# Substitutions in a minibinder against a Saprospiraceae redoxin domain

The surface this binder covered, on a redoxin domain-containing protein from Saprospiraceae, was made of short helical stretches and neighboring loops, with a mixture of polar, charged and hydrophobic side chains. All structures and effects on binding described here were computed, and none was measured.

Target sequence: MLLQFLLAFLFSTSSQRASVPSTSVISDSLTVYIFLLDECTISQFYTPQLNDFYKKYHSKKVGFIGYFPNFASKPEQIEAFASTYHLAFPVKQDYYKDWTRKFGITVTPEVAVWDHREDRLIYRGRVDDSYVRVGKRKLHPQNEDLKNVIDSWLAGSVPQDTIVTQAIGCFINFTDALSTKQ

Starting binder, a helical design of 94 residues: SKAVDLIEDVLDEFVDDDDEESKKKILKVAKKAKSIDDLIKKLQELIKDNLDNFLIINFIALLQNVVKKKKANVKLDDEEIKVLKKVIEAFEDQ

Computed backbone of the complex, before any changes:
């Protein structure tokens, strides 16, 4: 009798506490999808900055993953790229361009930022505005678009609509036969 | 040489950088290159350990863009057409 009341009392306090959080737990994280090509010099140019972003943000519930949207970027070439540029985040081949198409990526480097709390895309586009056009870049970027989106999300400010910018980079070929599924 | 002159014209008109040392490196490679694709490959090897060479990086990016669009039959703008014509002529025998 007395032991059963003590166990019920402990379960009662635990049940009261547990019932509040168990119905509303949503992933409070952000994923940055980074699209790269191993032969793309613009992609190569951005790797130090992307590594710095990983180092700054990964402990703050901001995940990073790189995709290579080219069947010709074989695993050994992707590994060589990651080793050469010291990529601090995991990378995968997007052989059929499934992730590339999902986010509407058209060039490399381009990024897509997914907010898991709201379960939606909040940003797609350039890392920053260093490139005015292919072949021409600024000495200093004036808009750090990816950084600004991440910092805003960390501060609790999420855009109402997906922010879209024009990425400048290496063309992705969607018409080659080997990148198309049967 | 015709190839070197045409590549120099592309650099001067379409790649905005004052790095004469890197320009000389590009022109030296262009003299030896047998095609646009060979030029790109040689220049990528030249810069693989040095991401601070803005002139070479920008030039490679320009070439890759026009070549990939051409191969995919994607529309080129007027500047891209000018670049492509000069680079094709640089490696064409009469």
């Amino acid at each position: 009798m007395l032991l059963q009341f003590l166990l019920a009392f402990l379960f009662s306090t635990s049940s009261q506490r547990a019932s509040v959080p168990s119905t509303s737990v949503i992933s409070d994280s952000l994923t940055v999808y980074i699209f790269l090509l191993d032969e793309c010099t613009i992609s190569q140019f951005y790797t130090p900055q992307l590594n710095d972003f990983y180092k700054k943000y990964h402990s703050k519930k901001v995940g990073f993953i790189g995709y290579f949207p080219n069947f010709a970027s074989k695993p050994e070439q992707i590994e060589a790229f990651a080793s050469t540029y010291h990529l601090a985040f995991p990378v995968k081949q997007d052989y059929y361009k499934d992730w590339t198409r999902k986010f509407g990526i058209t060039v490399t480097p381009e990024v897509a930022v997914w907010d898991h709390r709201e379960d939606r895309l909040i940003y797609r586009g350039r890392v920053d505005d260093s490139y005015v056009r292919v072949g021409k870049r600024k000495l200093h970027p004036q808009n750090e678009d990816l950084k600004n989106v991440i910092d805003s999300w960390l501060a609790g400010s999420v855009p109402q609509d997906t922010i879209v910018t024009q990425a400048i980079g290496c063309f992705i070929n969607f018409t080659d036969a080997l990148s198309t599924k049967q | 040489s015709k190839a070197v002159d045409l590549i120099e014209d592309v650099l001067d008109e379409f790649v905005d950088d004052d790095d004469e040392e890197s320009k000389k490196k590009i022109l030296k490679v262009a003299k030896k290159a047998k095609s646009i694709d060979d030029l790109i490959k040689k220049l990528q090897e030249l810069i693989k350990d040095n991401l601070d060479n803005f002139l070479i990086i920008n030039f490679i990016a320009l070439l890759q863009n026009v070549v990939k669009k051409k191969k995919a039959n994607v529309k080129l703008d007027d500047e891209e057409i000018k670049v492509l014509k000069k680079v094709i002529e640089a490696f064409e025998d009469q």

The starting design could not be placed on the target with confidence. Each round altered the best design so far, called the parent, and was judged against it.

## Round 1: Phe54Asn and Lys68Gln

When Phe54Asn and Lys68Gln were modeled together, the complex with the target was stabilized. Both positions lay in the binder's fourth helix, and the variant settled into a defined pose. Asn54 rested against target Arg137 and hydrogen-bonded to it, while Gln68 lay against target Phe171.

A small amide can accept a hydrogen bond from arginine, which a phenyl ring cannot do in the usual way, and glutamine spared the Phe171 region a positive charge. Either might have helped, and this round could not separate them. Both were carried forward.

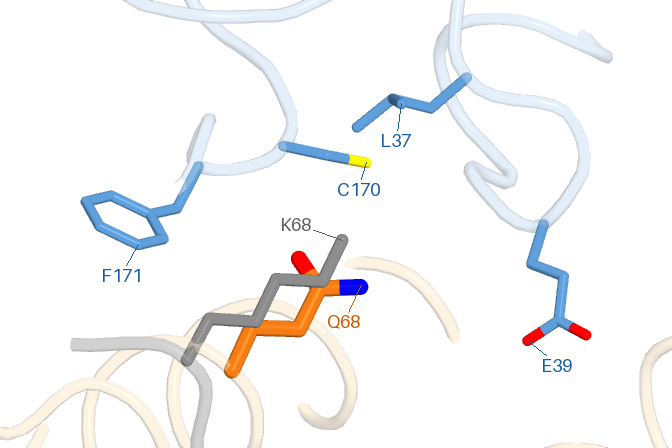
Lys68Gln near target Leu37, Glu39, Cys170 and Phe171, with the old side chain in gray, the new one in orange and target residues in blue. In every panel, a dashed line is a polar contact in that particular model; some don't hold up in repeat predictions, and the text doesn't count them.

## Round 2: Ile60Phe and Lys69Pro

Against the target, the variant with Ile60Phe and Lys69Pro was predicted to perform far worse than the parent. In the parent's fourth helix, Ile60 had leaned on target Thr41 and Lys69 on target Phe171. The variant had no reliable placement.

Proline lacks the backbone NH that a helix needs, and phenylalanine may have been too bulky beside Thr41. Either could have been responsible, and both were dropped.

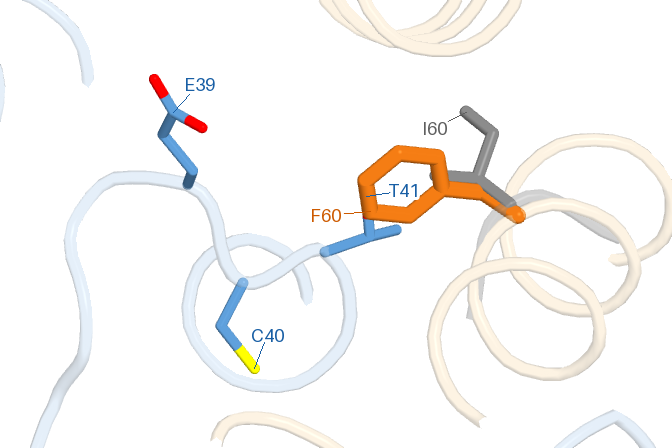
Ile60Phe, with the variant laid onto the parent's pose, near target Glu39, Cys40 and Thr41.

## Round 3: Val15Glu

No real effect on affinity was expected from Val15Glu. Val15, in a binder loop, had only grazed target Gly135, and Glu15 found no lasting partner. Elsewhere, binder Asp52 and Asn58 gained backbone-mediated hydrogen bonds with target Arg137 and Gly135, respectively, while the backbone of binder Phe14 lost its bond to target Arg133. These shifts may have offset each other. The parent was retained.

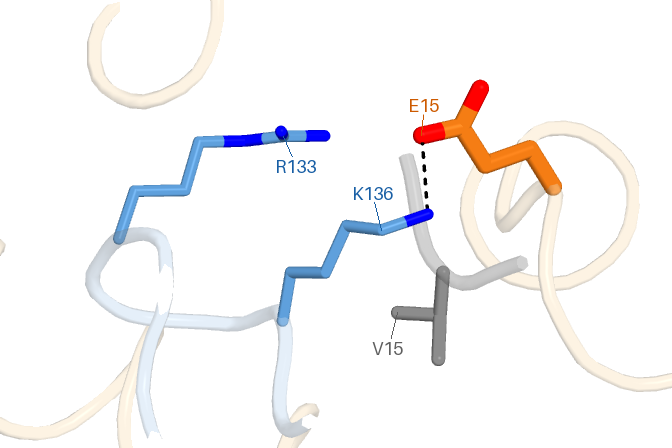
Val15Glu, with the old binder laid onto the new pose, near target Arg133 and Lys136.

## Round 4: Ala72Phe

Modeling Ala72Phe gave a more stable complex. Ala72, late in the fourth helix, had already touched target Phe171, and the larger ring reached target Asn173 as well. It probably covered more of this surface than a methyl group could, with one aromatic side chain suiting another.

Binder Lys48 also came to rest on target Thr84, while the bond from binder Phe14 to target Arg133 disappeared. This variant became the parent.

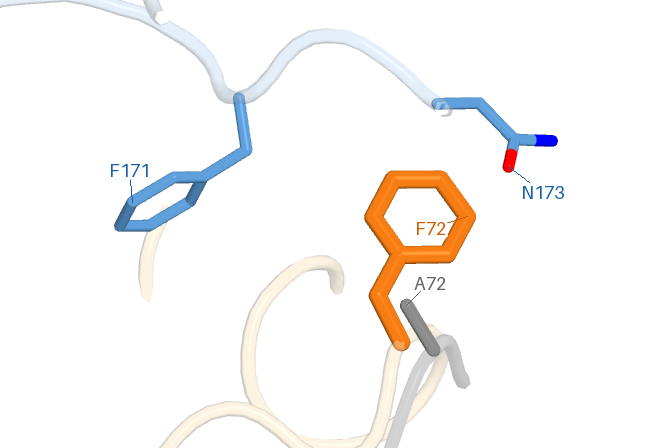
Ala72Phe beside target Phe171 and Asn173.

## Round 5: Gln64Glu

The Gln64Glu variant performed far worse than the parent in the prediction. Gln64, midway along the fourth helix, had hydrogen-bonded to the backbone of target Glu39 and Thr41. With glutamate there, the pose became uncertain.

The two side chains are nearly the same shape, but glutamine can both donate and accept hydrogen bonds, whereas charged glutamate only accepts. Losing the donor and bringing a negative charge near Glu39 were the likely costs. Gln64 stayed.

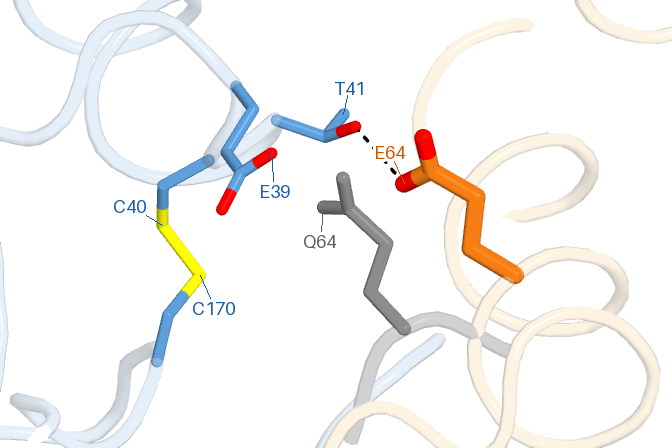
Gln64Glu near target Glu39, Cys40, Thr41 and Cys170.

## Round 6: Asn53Asp

The predicted effect of Asn53Asp on affinity was detrimental. This loop residue, just ahead of the fourth helix, made only glancing contact with target Arg137 as either asparagine or aspartate, and no salt bridge formed. The contacts did not explain the loss, and the substitution was discarded.

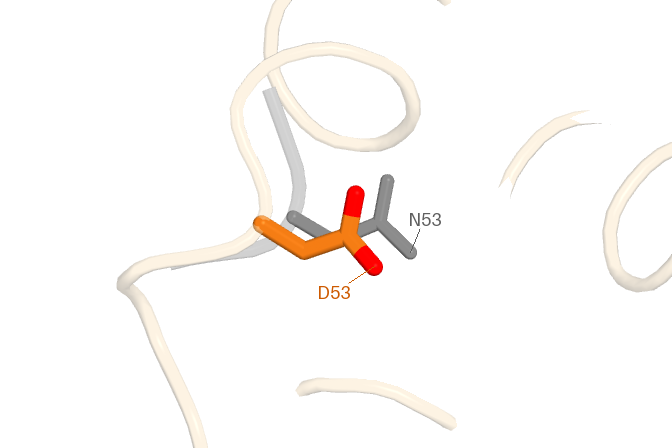
Asn53Asp, with no target residue close enough to be drawn.

## Round 7: Val74Lys

With Val74Lys in the model, the complex was stabilized. Val74, in the loop after the fourth helix, had made no consistent contact with the target, but Lys74 reached target Phe171. Lysine's long hydrocarbon stem can lie along an aromatic ring while its charged tip stays in water, so the extra reach may have been what mattered. Lys74 was carried forward.

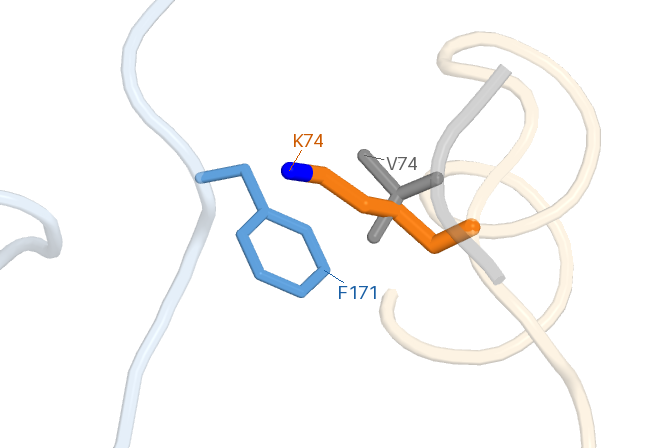
Val74Lys beside target Phe171.

## Round 8: Gln64Glu

Tried on the parent that now included Lys74, Gln64Glu was again predicted to perform far worse. This time a pose was available to inspect. Glu64 sat against target Thr41 and hydrogen-bonded to its backbone and side chain, but the bond from Gln64 to the target's Glu39 backbone was gone.

Binder Ile57 also left target Thr41, and binder Ala61 left target Ile42, while binder Leu51, Ile57 and Asn58 gained contacts with target Arg137. The helix appeared to have shifted, and its new contacts did not compensate. This fitted the idea that position 64 needed a neutral donor, and Gln64 was kept.

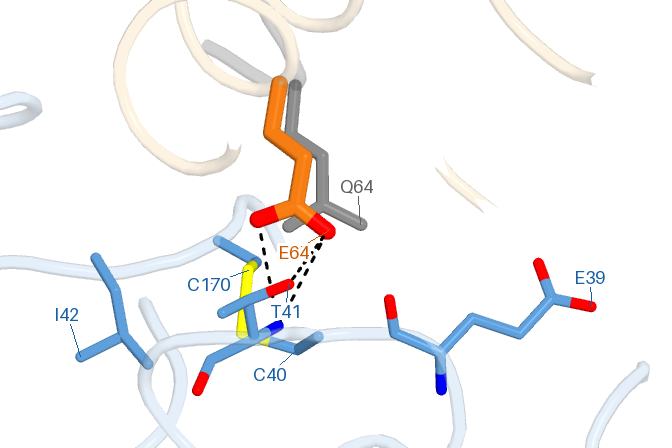
Gln64Glu among target Glu39, Cys40, Thr41, Ile42 and Cys170.

## Round 9: Gln68Lys

Gln68Lys, which restored the starting residue, was expected to be strongly detrimental to affinity. In the parent, Gln68 had nestled against target Cys170 and Phe171 and hydrogen-bonded to the Phe171 backbone. With lysine, the binder could no longer be positioned reliably.

This isolated one of the substitutions from round 1 and showed that Gln68 mattered in the current model, though it left the contribution of Asn54 open. A neutral amide probably suited this snug site better than a longer, charged side chain. Gln68 remained.

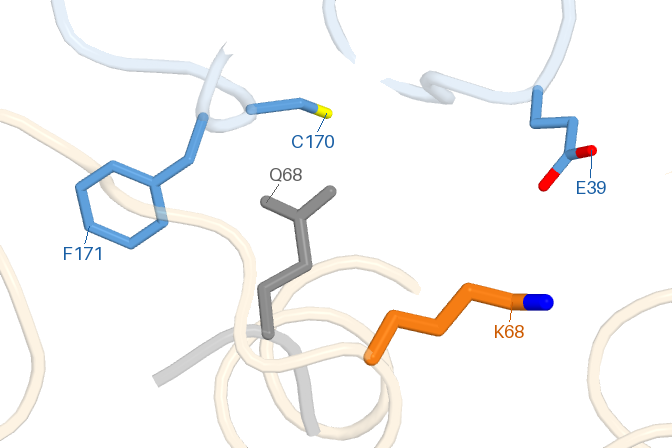
Gln68Lys, with the variant laid onto the parent's pose, near target Glu39, Cys170 and Phe171.

## Round 10: Asp37Lys

When Asp37Lys was modeled, the complex was essentially unaffected. Neither residue at this position in the binder's third helix held a contact with the target, which probably explains why reversing the charge mattered so little. Binder Gln44 gained a contact with the target's own Gln44, to no evident benefit. The parent was unchanged.

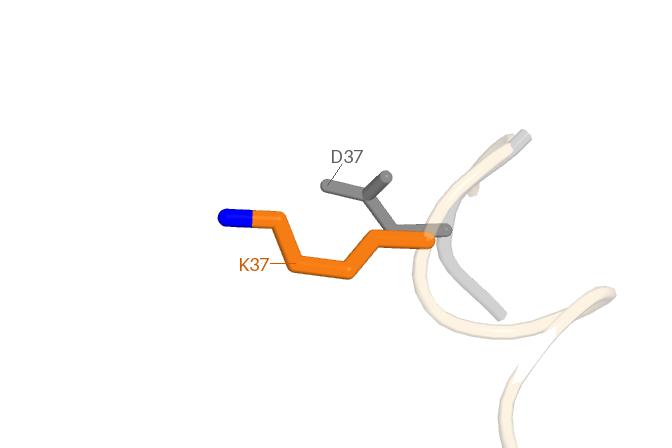
Asp37Lys, with no target residue near enough to be shown.

## Round 11: Asn54Tyr and Asn58Asp

The variant with Asn54Tyr and Asn58Asp was predicted to perform on par with the parent. Early in the fourth helix, Tyr54 gave up the hydrogen bond from Asn54 to target Arg137, but still lay against that arginine and also reached target Phe45. Asp58 exchanged the contact of Asn58 with target Gly135 for a salt bridge to Arg137.

One set of interactions seemed to have replaced another of similar worth. Neither substitution was adopted.

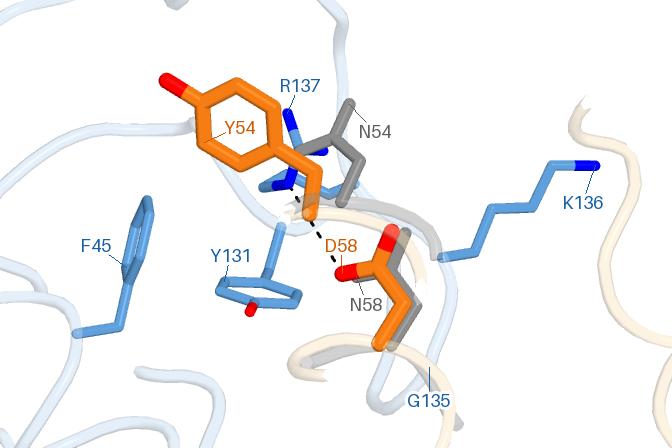
Asn54Tyr and Asn58Asp near target Phe45, Tyr131, Gly135, Lys136 and Arg137.

## Round 12: Glu21Asp

Glu21Asp had no appreciable predicted effect on affinity. It shortened an acidic side chain in the binder's second helix, where neither version engaged the target steadily. Glu21 was left in place.

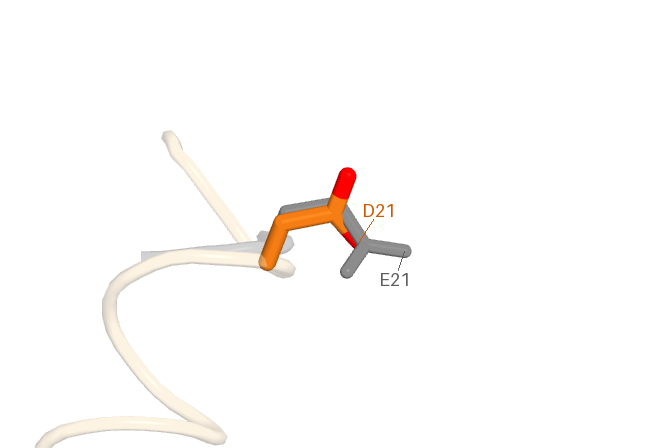
Glu21Asp, with no target residue within drawing distance.

## Round 13: Asn58Asp

Modeled alone, Asn58Asp left the complex about as stable as before. Asp58 kept the contact that Asn58 had made with target Gly135 and added the salt bridge to target Arg137. Exposed ion pairs often yield little because both charges must give up water, which may have applied here.

Taken with round 11, this suggested that Tyr54 had also been roughly neutral alongside Asp58. The parent kept Asn58.

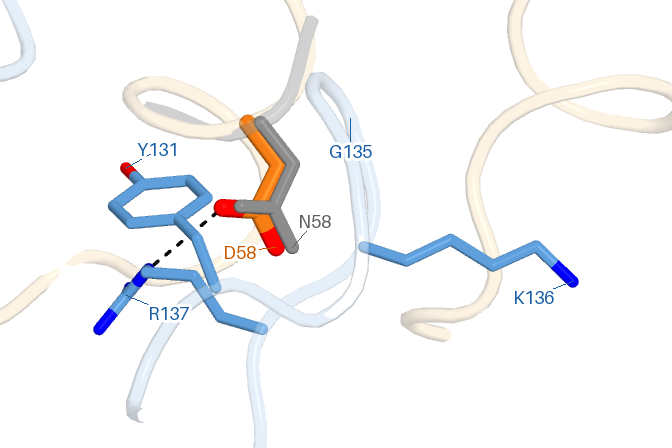
Asn58Asp near target Tyr131, Gly135, Lys136 and Arg137.

## Round 14: Asp52His

Against the target, the Asp52His variant was computed to perform about as well as the parent. Asp52, in the loop before the fourth helix, had just brushed target Arg137, and His52 made no persistent contact. So marginal an interaction apparently cost little to lose. The substitution was not kept.

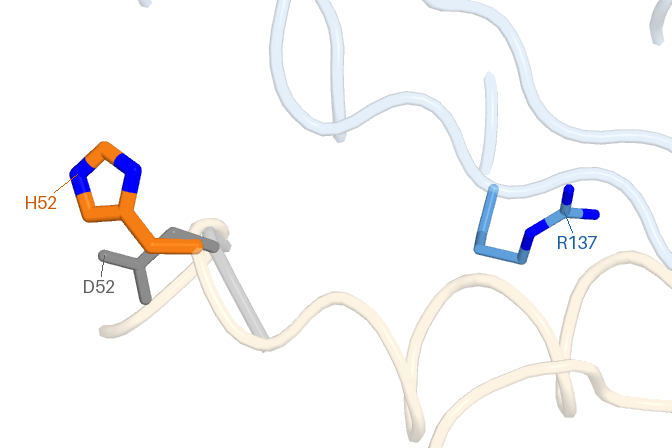
Asp52His near target Arg137.

## Round 15: Asn65His

The expected effect of Asn65His on affinity was beneficial. Asn65, in the fourth helix, had rested on target Val134. His65 kept that contact and also reached target Phe171. Its flat ring probably bridged the two hydrophobic side chains better than the smaller amide while remaining polar enough for a partly exposed site. His65 was kept.

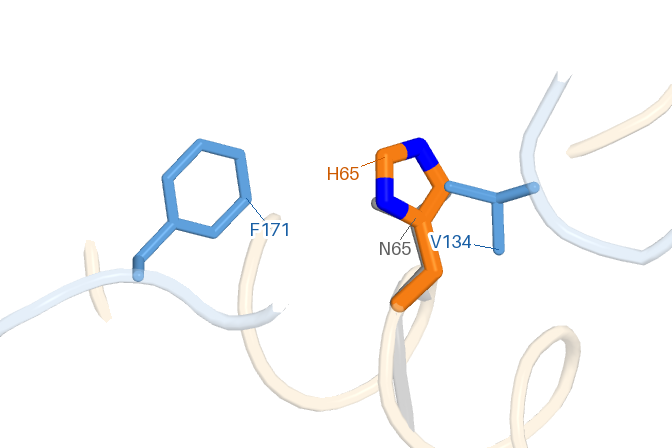
Asn65His beside target Val134 and Phe171.

## The final design

The best design overall carried Phe54Asn, Asn65His, Lys68Gln, Ala72Phe and Val74Lys. It was predicted to bind far better than the start, with a confidently modeled interface.

Final sequence: SKAVDLIEDVLDEFVDDDDEESKKKILKVAKKAKSIDDLIKKLQELIKDNLDNNLIINFIALLQHVVQKKKFNKKLDDEEIKVLKKVIEAFEDQ

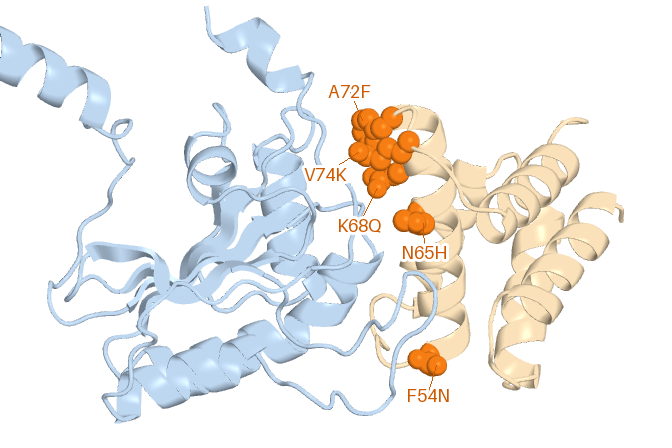
The whole final complex, with the target in pale blue, the binder in pale orange and the side chains that differ from the start as orange spheres.

## What this target wants from a binder

The predictions favored a helix presenting neutral amides to the target's backbone, with Gln64 bonding to target Glu39 and Thr41, and Gln68 to target Phe171. They also favored surrounding Phe171 with rings and long side chains. His65, Phe72 and Lys74 each improved the modeled complex, joining Gln68 and Lys69 around that residue.

Along the rest of the helix, the aliphatic Ile57 and Ile60 covered target Thr41, the small Ala61 met target Ile42, and Asn54 bonded to target Arg137. At the edges, binder Leu51 lay on target Pro48 and Tyr85, and binder Asp16 paired with target Lys136, though neither was varied.

The predictions argued most strongly against Glu64, Lys68 and the combination of Phe60 with a helix-breaking Pro69. Acids added near target Arg137 were predicted to be neutral at binder position 58 and harmful at 53, and the substitutions at peripheral positions 15, 21, 37 and 52 made little difference.